A lysine on a helix of the target, a DUF4174 domain-containing protein from Ferruginibacter sp., met a serine and a pair of glutamates from the starting design, a 69-residue minibinder. All structures here were modelled, and each rise or fall in binding was a computed prediction that was not checked by experiment.

Target: MNQMIFFSTMIVCLSGIVSSDTDKRQLLLFTQNKDTGLAEKQLAIWTEAQAEMQERDLTITVIAGNELLYKKYKVDSQTDFTVILLGKDGIEKLRTQNLLTANKLFALIDAMPMRRQEMRKKEKNQ

Starting binder: NFIFYISDKTVSFLEKLVKIIKKAKGKSKKDLKKLEKALKKAIEKRVKNPNAARFFKMIVKSEIEEVMN

Predicted complex (target, then binder):
Amino acid sequence: MNQMIFFSTMIVCLSGIVSSDTDKRQLLLFTQNKDTGLAEKQLAIWTEAQAEMQERDLTITVIAGNELLYKKYKVDSQTDFTVILLGKDGIEKLRTQNLLTANKLFALIDAMPMRRQEMRKKEKNQ
Amino acid sequence: NFIFYISDKTVSFLEKLVKIIKKAKGKSKKDLKKLEKALKKAIEKRVKNPNAARFFKMIVKSEIEEVMN
């Protein structure tokens, strides 16, 4: 009986060590902090869907007007609002200057081969 | 938490790491890989938020690859 508990504990410890840059999909939210409220609206949309986003291994990083990161991701500093989705491989999958609904985000992710494989593994493990 | 806000202090640390990598342009591939490992360890030690650490390590890897070729 206790072997399942120890095994689960070791997996969590290993996940913490290996959780560097391959176990999460990343949403980068670039905002120039203009009074449009787009960043706040975007975060509210995603917070309401938090459980569904976490089930897809999504995390959100908010970037407010940082020159280094704007240059690295080629984000226009004159644009108030930009969202970039990075896959678990660190490759850009989506870029938009418009609000990204939870439904559109999930449809994109659920169509990815890696996501389909993840979902089949979860069904097999019940 | 699944939302991380990048602070000015955390960004300042990342900027220092990127500056180190850019100054290492011209070093051997072996030396650049050693530098990459050292910087990832510095991130693990200094950056406690796992989402921030993950993001910074990804940036370090990308910057090393750019300087390498």

That lysine was the target's K72, which faced the binder's third helix. The binder's N-terminal strand paired with the target strand at I60 and V62, while its first helix lay against the target's L68. Each step was built on the current lead, initially the starting design, and compared with it.

## Step 1: F2->N and I59->D

Together, F2->N and I59->D produced a large predicted loss. The binder's N2 kept its backbone pairing with the target's I60 but gave up the phenyl ring's packing on Q50, M53, Q54 and I60. Binder D59 formed a salt bridge with the target's K72, while binder E66 lost its own. Lost nonpolar packing and a merely exchanged charge pair could both have contributed.

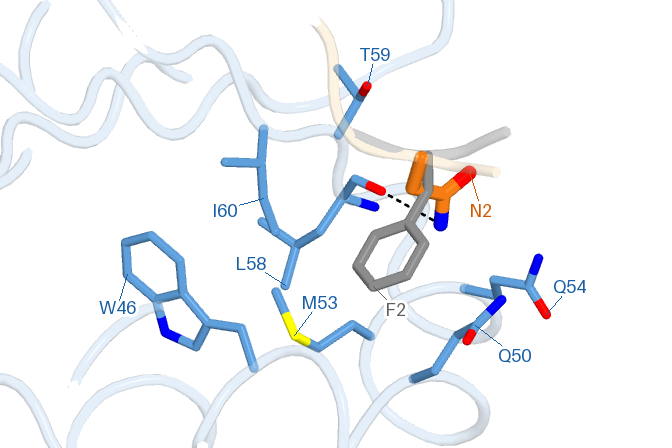
F2->N near the target's Q50, M53, Q54 and I60, with the old side chain gray, the new one orange and target residues blue. These views use one predicted model apiece and draw its polar contacts as dashes; the text follows the consensus of the predictions, so the two can differ.

## Step 2: F55->Y

F55->Y was expected to hurt severely. The binder's F55 had sat among the target's L28, T61, L69 and Y73; tyrosine retained only L28 and T61, and binder M58 left the target's L86. This largely nonpolar pocket may have had neither room nor a partner for the hydroxyl.

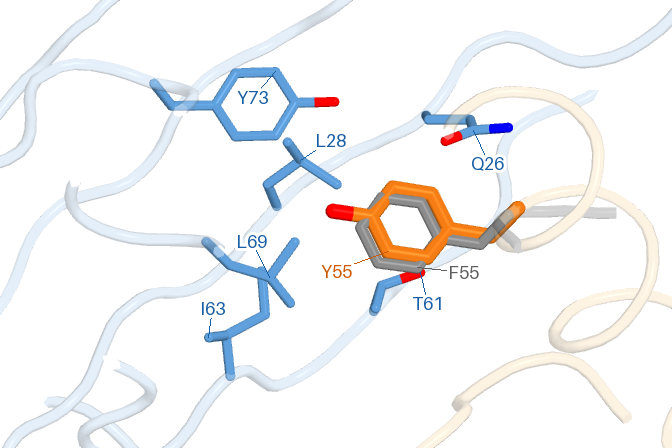
F55->Y among the target's L28, T61, L69 and Y73, with the old binder superimposed on the new pose.

## Step 3: R46->K

With R46->K, predicted binding was essentially unchanged, and the lead stood. Neither side chain at this position on the binder's second helix made lasting contact with the target, and both were positively charged.

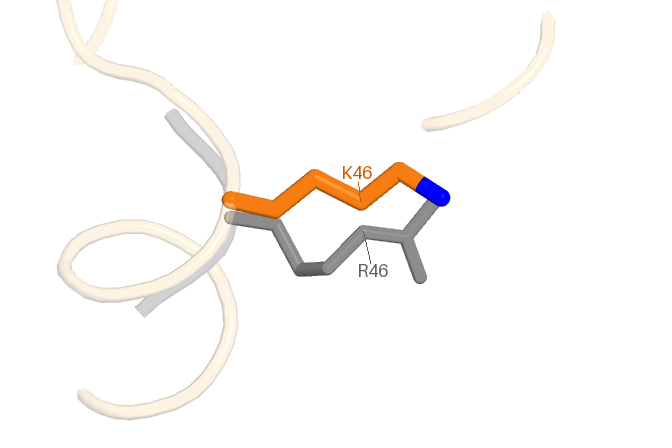
R46->K, with no target residue near enough to show.

## Step 4: N51->Y

N51->Y gave a poorer predicted binder. Both the small amide and the bulky ring, on the binder's third helix, rested against the target's T59, so the contacts offered no clear explanation.

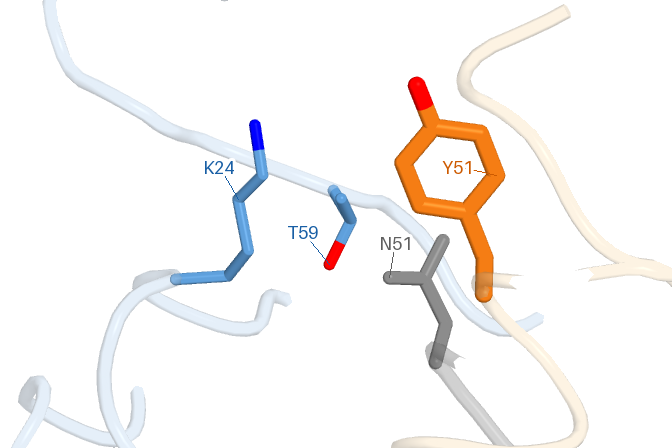
N51->Y beside the target's K24 and T59.

## Step 5: I6->F and I59->F

The modelled interaction became much weaker with I6->F and I59->F. Both rings reached the target's L69, and F6, just past the binder's strand, let go of the target's I63. The pose shifted, separating binder L14 from target L68 and binder F55 from target T61. Crowding seemed likely, although neither mutation could be blamed individually.

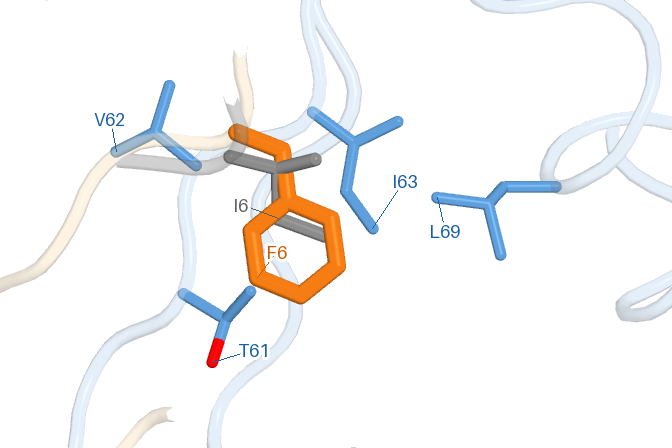
I6->F near the target's T61, V62, I63 and L69.

## Step 6: Y5->M and R54->W

Y5->M with R54->W was predicted to diminish binding. Binder M5 touched the target's V62, as the tyrosine had. Binder W54 lay against the target's T22, K24 and Q26 but could not reproduce arginine's salt bridge to D23. That missing charge pair was a plausible cause, though the mutations were not separated.

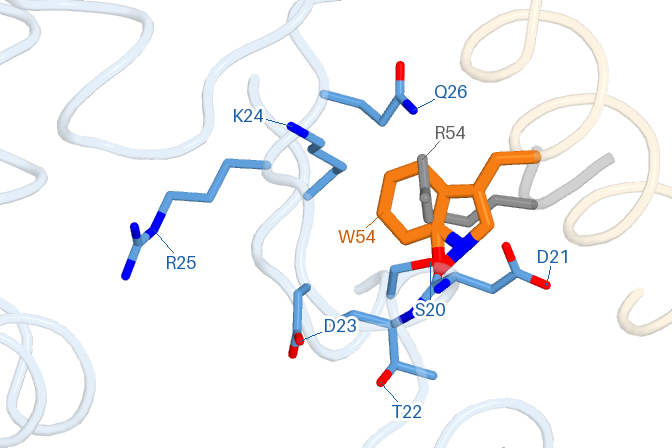
R54->W beside the target's T22, D23, K24 and Q26.

## Step 7: F2->L and K57->H

F2->L and K57->H left the modelled interaction about as strong as before and were not retained. Binder L2 preserved the backbone pairing and the packing on the target's Q50, M53 and I60, though not Q54. Binder position 57 had no persistent partner either way. Leucine apparently supplied enough nonpolar surface to stand in for the ring.

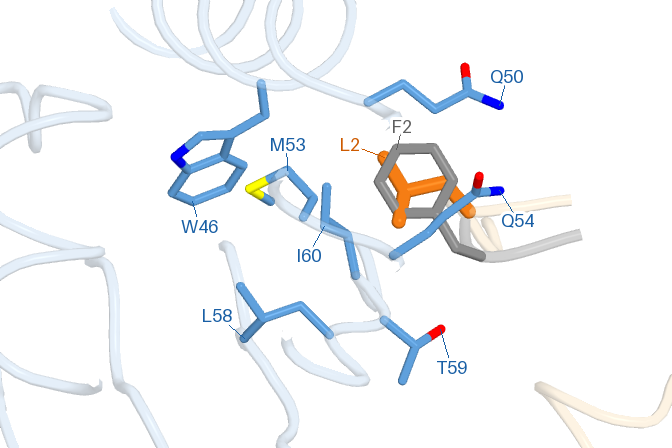
F2->L near the target's Q50, M53, Q54 and I60.

## Step 8: M58->N

A predicted loss followed M58->N. The binder's methionine had packed on the target's L86, whereas asparagine hydrogen-bonded to the backbone of the target's G90. Binder I59 also lost touch with target K72. A polar side chain may have been a poor fit here, even with a bonding partner.

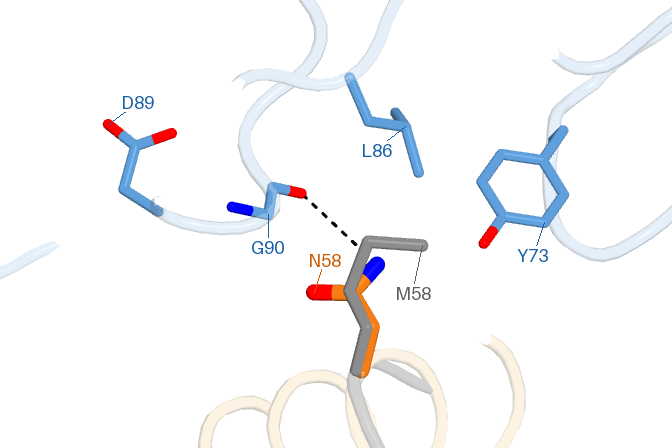
M58->N near the target's Y73, L86 and G90, with the old binder superimposed on the new pose.

## Step 9: E15->S

E15->S was expected neither to help nor to hurt, and was set aside. The binder's glutamate had leaned on the target's L68, which serine only grazed. A leucine offers no partner for a charge, so that contact was probably worth little.

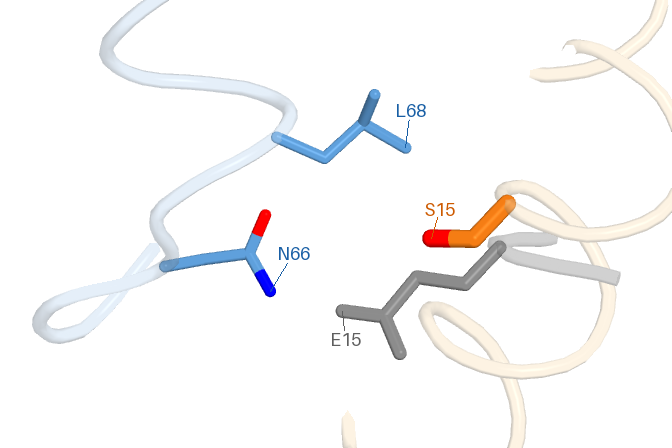
E15->S beside the target's N66 and L68.

## Step 10: S62->Y

S62->Y weakened the modelled interaction. The binder's serine had hydrogen-bonded to the target's K72, but tyrosine found no stable contact. Its much longer side chain presumably carried the hydroxyl beyond the lysine's reach.

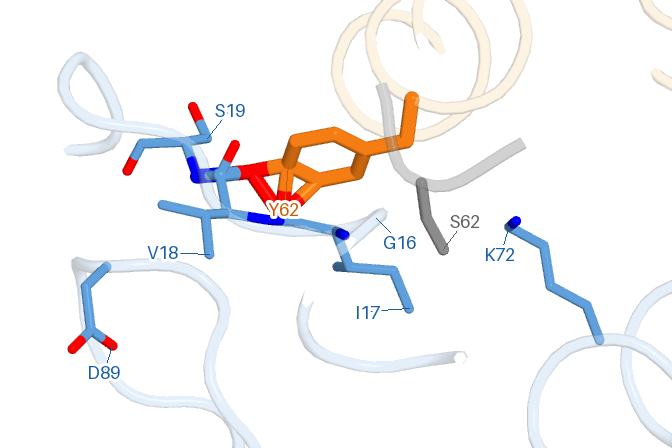
S62->Y near the target's V18, S19, K72 and D89.

## Step 11: V18->S

The V18->S variant was a poorer predicted binder. Valine on the binder's first helix had packed against the target's L68, while serine scarcely reached it. Losing nonpolar surface beside that leucine, or within the binder's own fold, could account for the result.

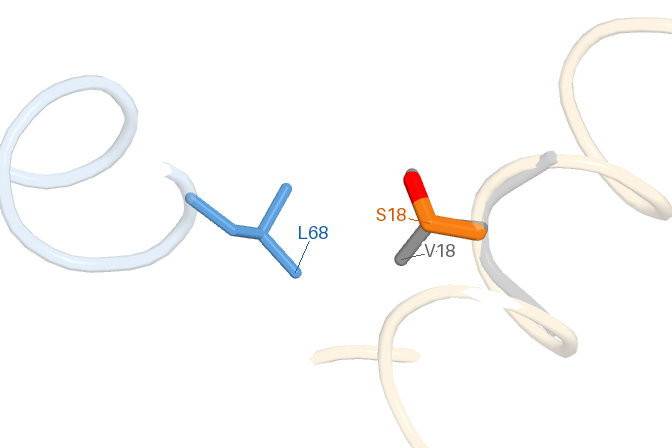
V18->S beside the target's L68.

## Step 12: M58->V and I59->V

M58->V and I59->V together were predicted to boost binding, and this design became the current lead. Binder V58 only brushed the target's Q26, Y73, L86 and G90, while binder V59 stayed on K72. The binder's F55 gained packing on target I63, and its E63 on target K72. Smaller but still nonpolar side chains may have let the helix settle more snugly, though the contribution of each valine remained unknown.

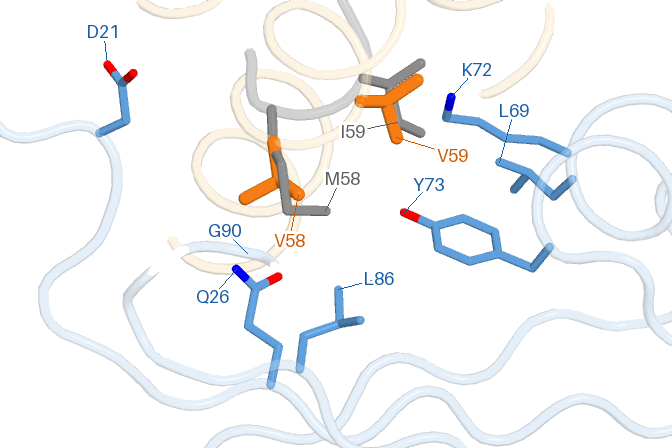
M58->V and I59->V near the target's Q26, K72, Y73, L86 and G90.

## Step 13: F55->W

F55->W made a far poorer predicted binder. The binder's tryptophan kept the contacts with the target's L28, I63, L69 and Y73, added Q26 and T61, and hydrogen-bonded to Y73. These additions did not explain the loss. As with tyrosine, the side chain may simply have been too large for the pocket.

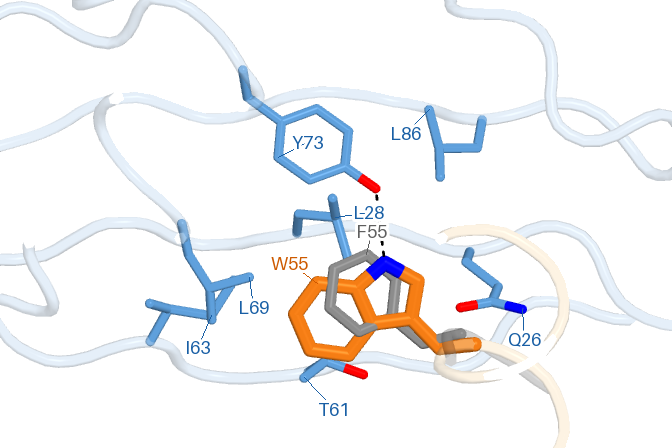
F55->W among the target's Q26, L28, T61, I63, L69 and Y73.

## Step 14: F55->L

F55->L brought a predicted gain and joined the valines in the current lead. Binder L55 packed on the target's L28, L69 and Y73, no longer reaching I63, and its backbone hydrogen-bonded to Q26. Binder N51 traded packing on target T59 for a hydrogen bond to the backbone of I60, and binder V11 took over from V18 against target L68. Alongside the tyrosine and tryptophan results, this suggested a pocket suited to a compact hydrophobic side chain.

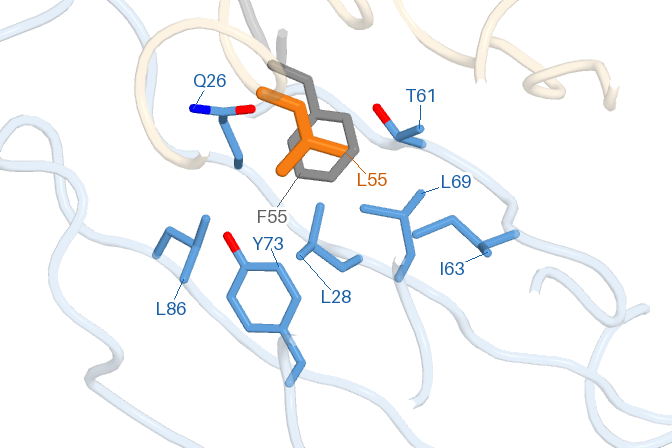
F55->L among the target's Q26, L28, L69 and Y73.

## Step 15: R54->Y

R54->Y was expected to hurt. The binder's tyrosine packed on the target's S20 and hydrogen-bonded to its backbone, but the salt bridge to D23 disappeared. Amid other rearrangements, binder I6 lost its backbone bond to target V62 and its packing on I63. Consistent with step 6, an uncharged ring appeared to be a poor replacement for arginine beside this acidic loop.

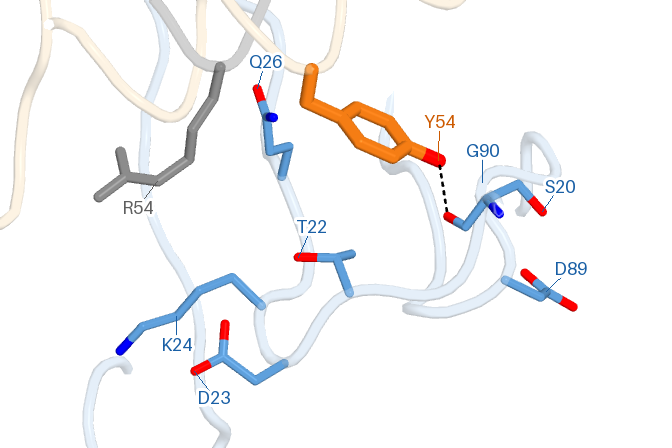
R54->Y near the target's S20, D23 and K24.

## Step 16: V11->H and L55->S

V11->H with L55->S caused a large predicted loss, and the binder could not be placed on the target with confidence. Binder V11 had packed on the target's N66 and L68, and binder L55 had occupied the pocket at L28, L69 and Y73. Both mutations put polar groups where hydrophobic ones had been, and either might have been responsible.

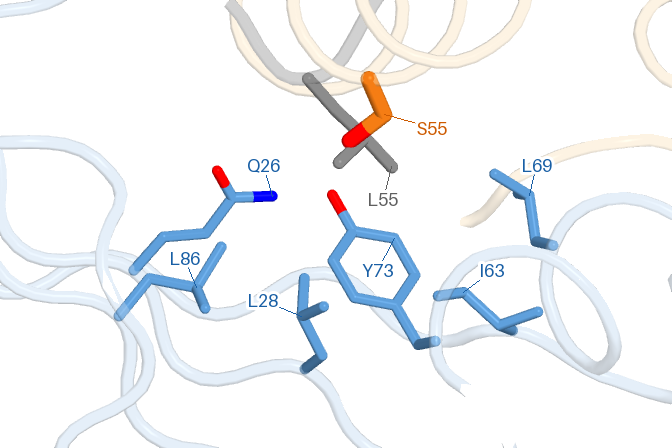
L55->S near the target's L28, L69 and Y73.

## The resulting design

The best design came from step 14 and carried F55->L, M58->V and I59->V. It was a better predicted binder than the starting design, with a confidently modelled interface.

Final binder: NFIFYISDKTVSFLEKLVKIIKKAKGKSKKDLKKLEKALKKAIEKRVKNPNAARLFKVVVKSEIEEVMN

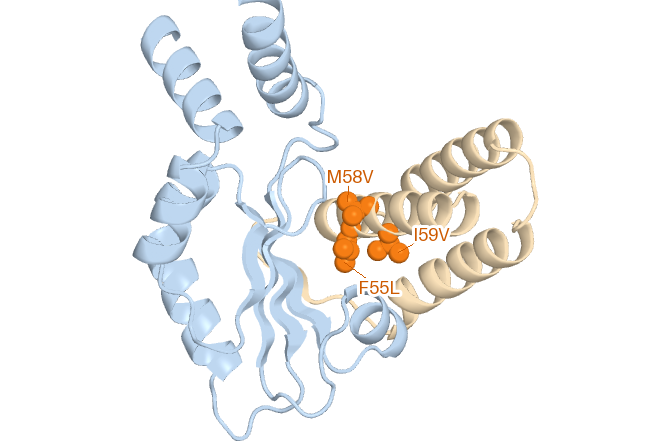
The final complex, with the target pale blue, the binder pale orange and the side chains changed from the start as orange spheres.

## What the predictions favored

The predictions favored a compact hydrophobic residue at binder position 55, facing the target's L28, L69 and Y73. Leucine did best, while tyrosine and tryptophan were strongly disfavored. Valines at binder positions 58 and 59 were favored as a pair.

The final model kept the binder's strand paired with the target's I60 and V62, with position 2 against Q50 and M53, where phenylalanine or leucine appeared suitable. Nonpolar binder residues at 11 and 14 covered the target's L68. Among polar contacts, the predictions supported binder R54 opposite target D23 and binder S62 opposite target K72, which also paired with the binder's E63 and E66. Binder positions 15, 46 and 57 tolerated the changes tried.

Polar replacements at binder positions 18 and 58 were disfavored, as were tyrosines at 51, 54 and 62. On this target, the predictions rewarded well-fitting nonpolar side chains and preserved polar partners over added bulk.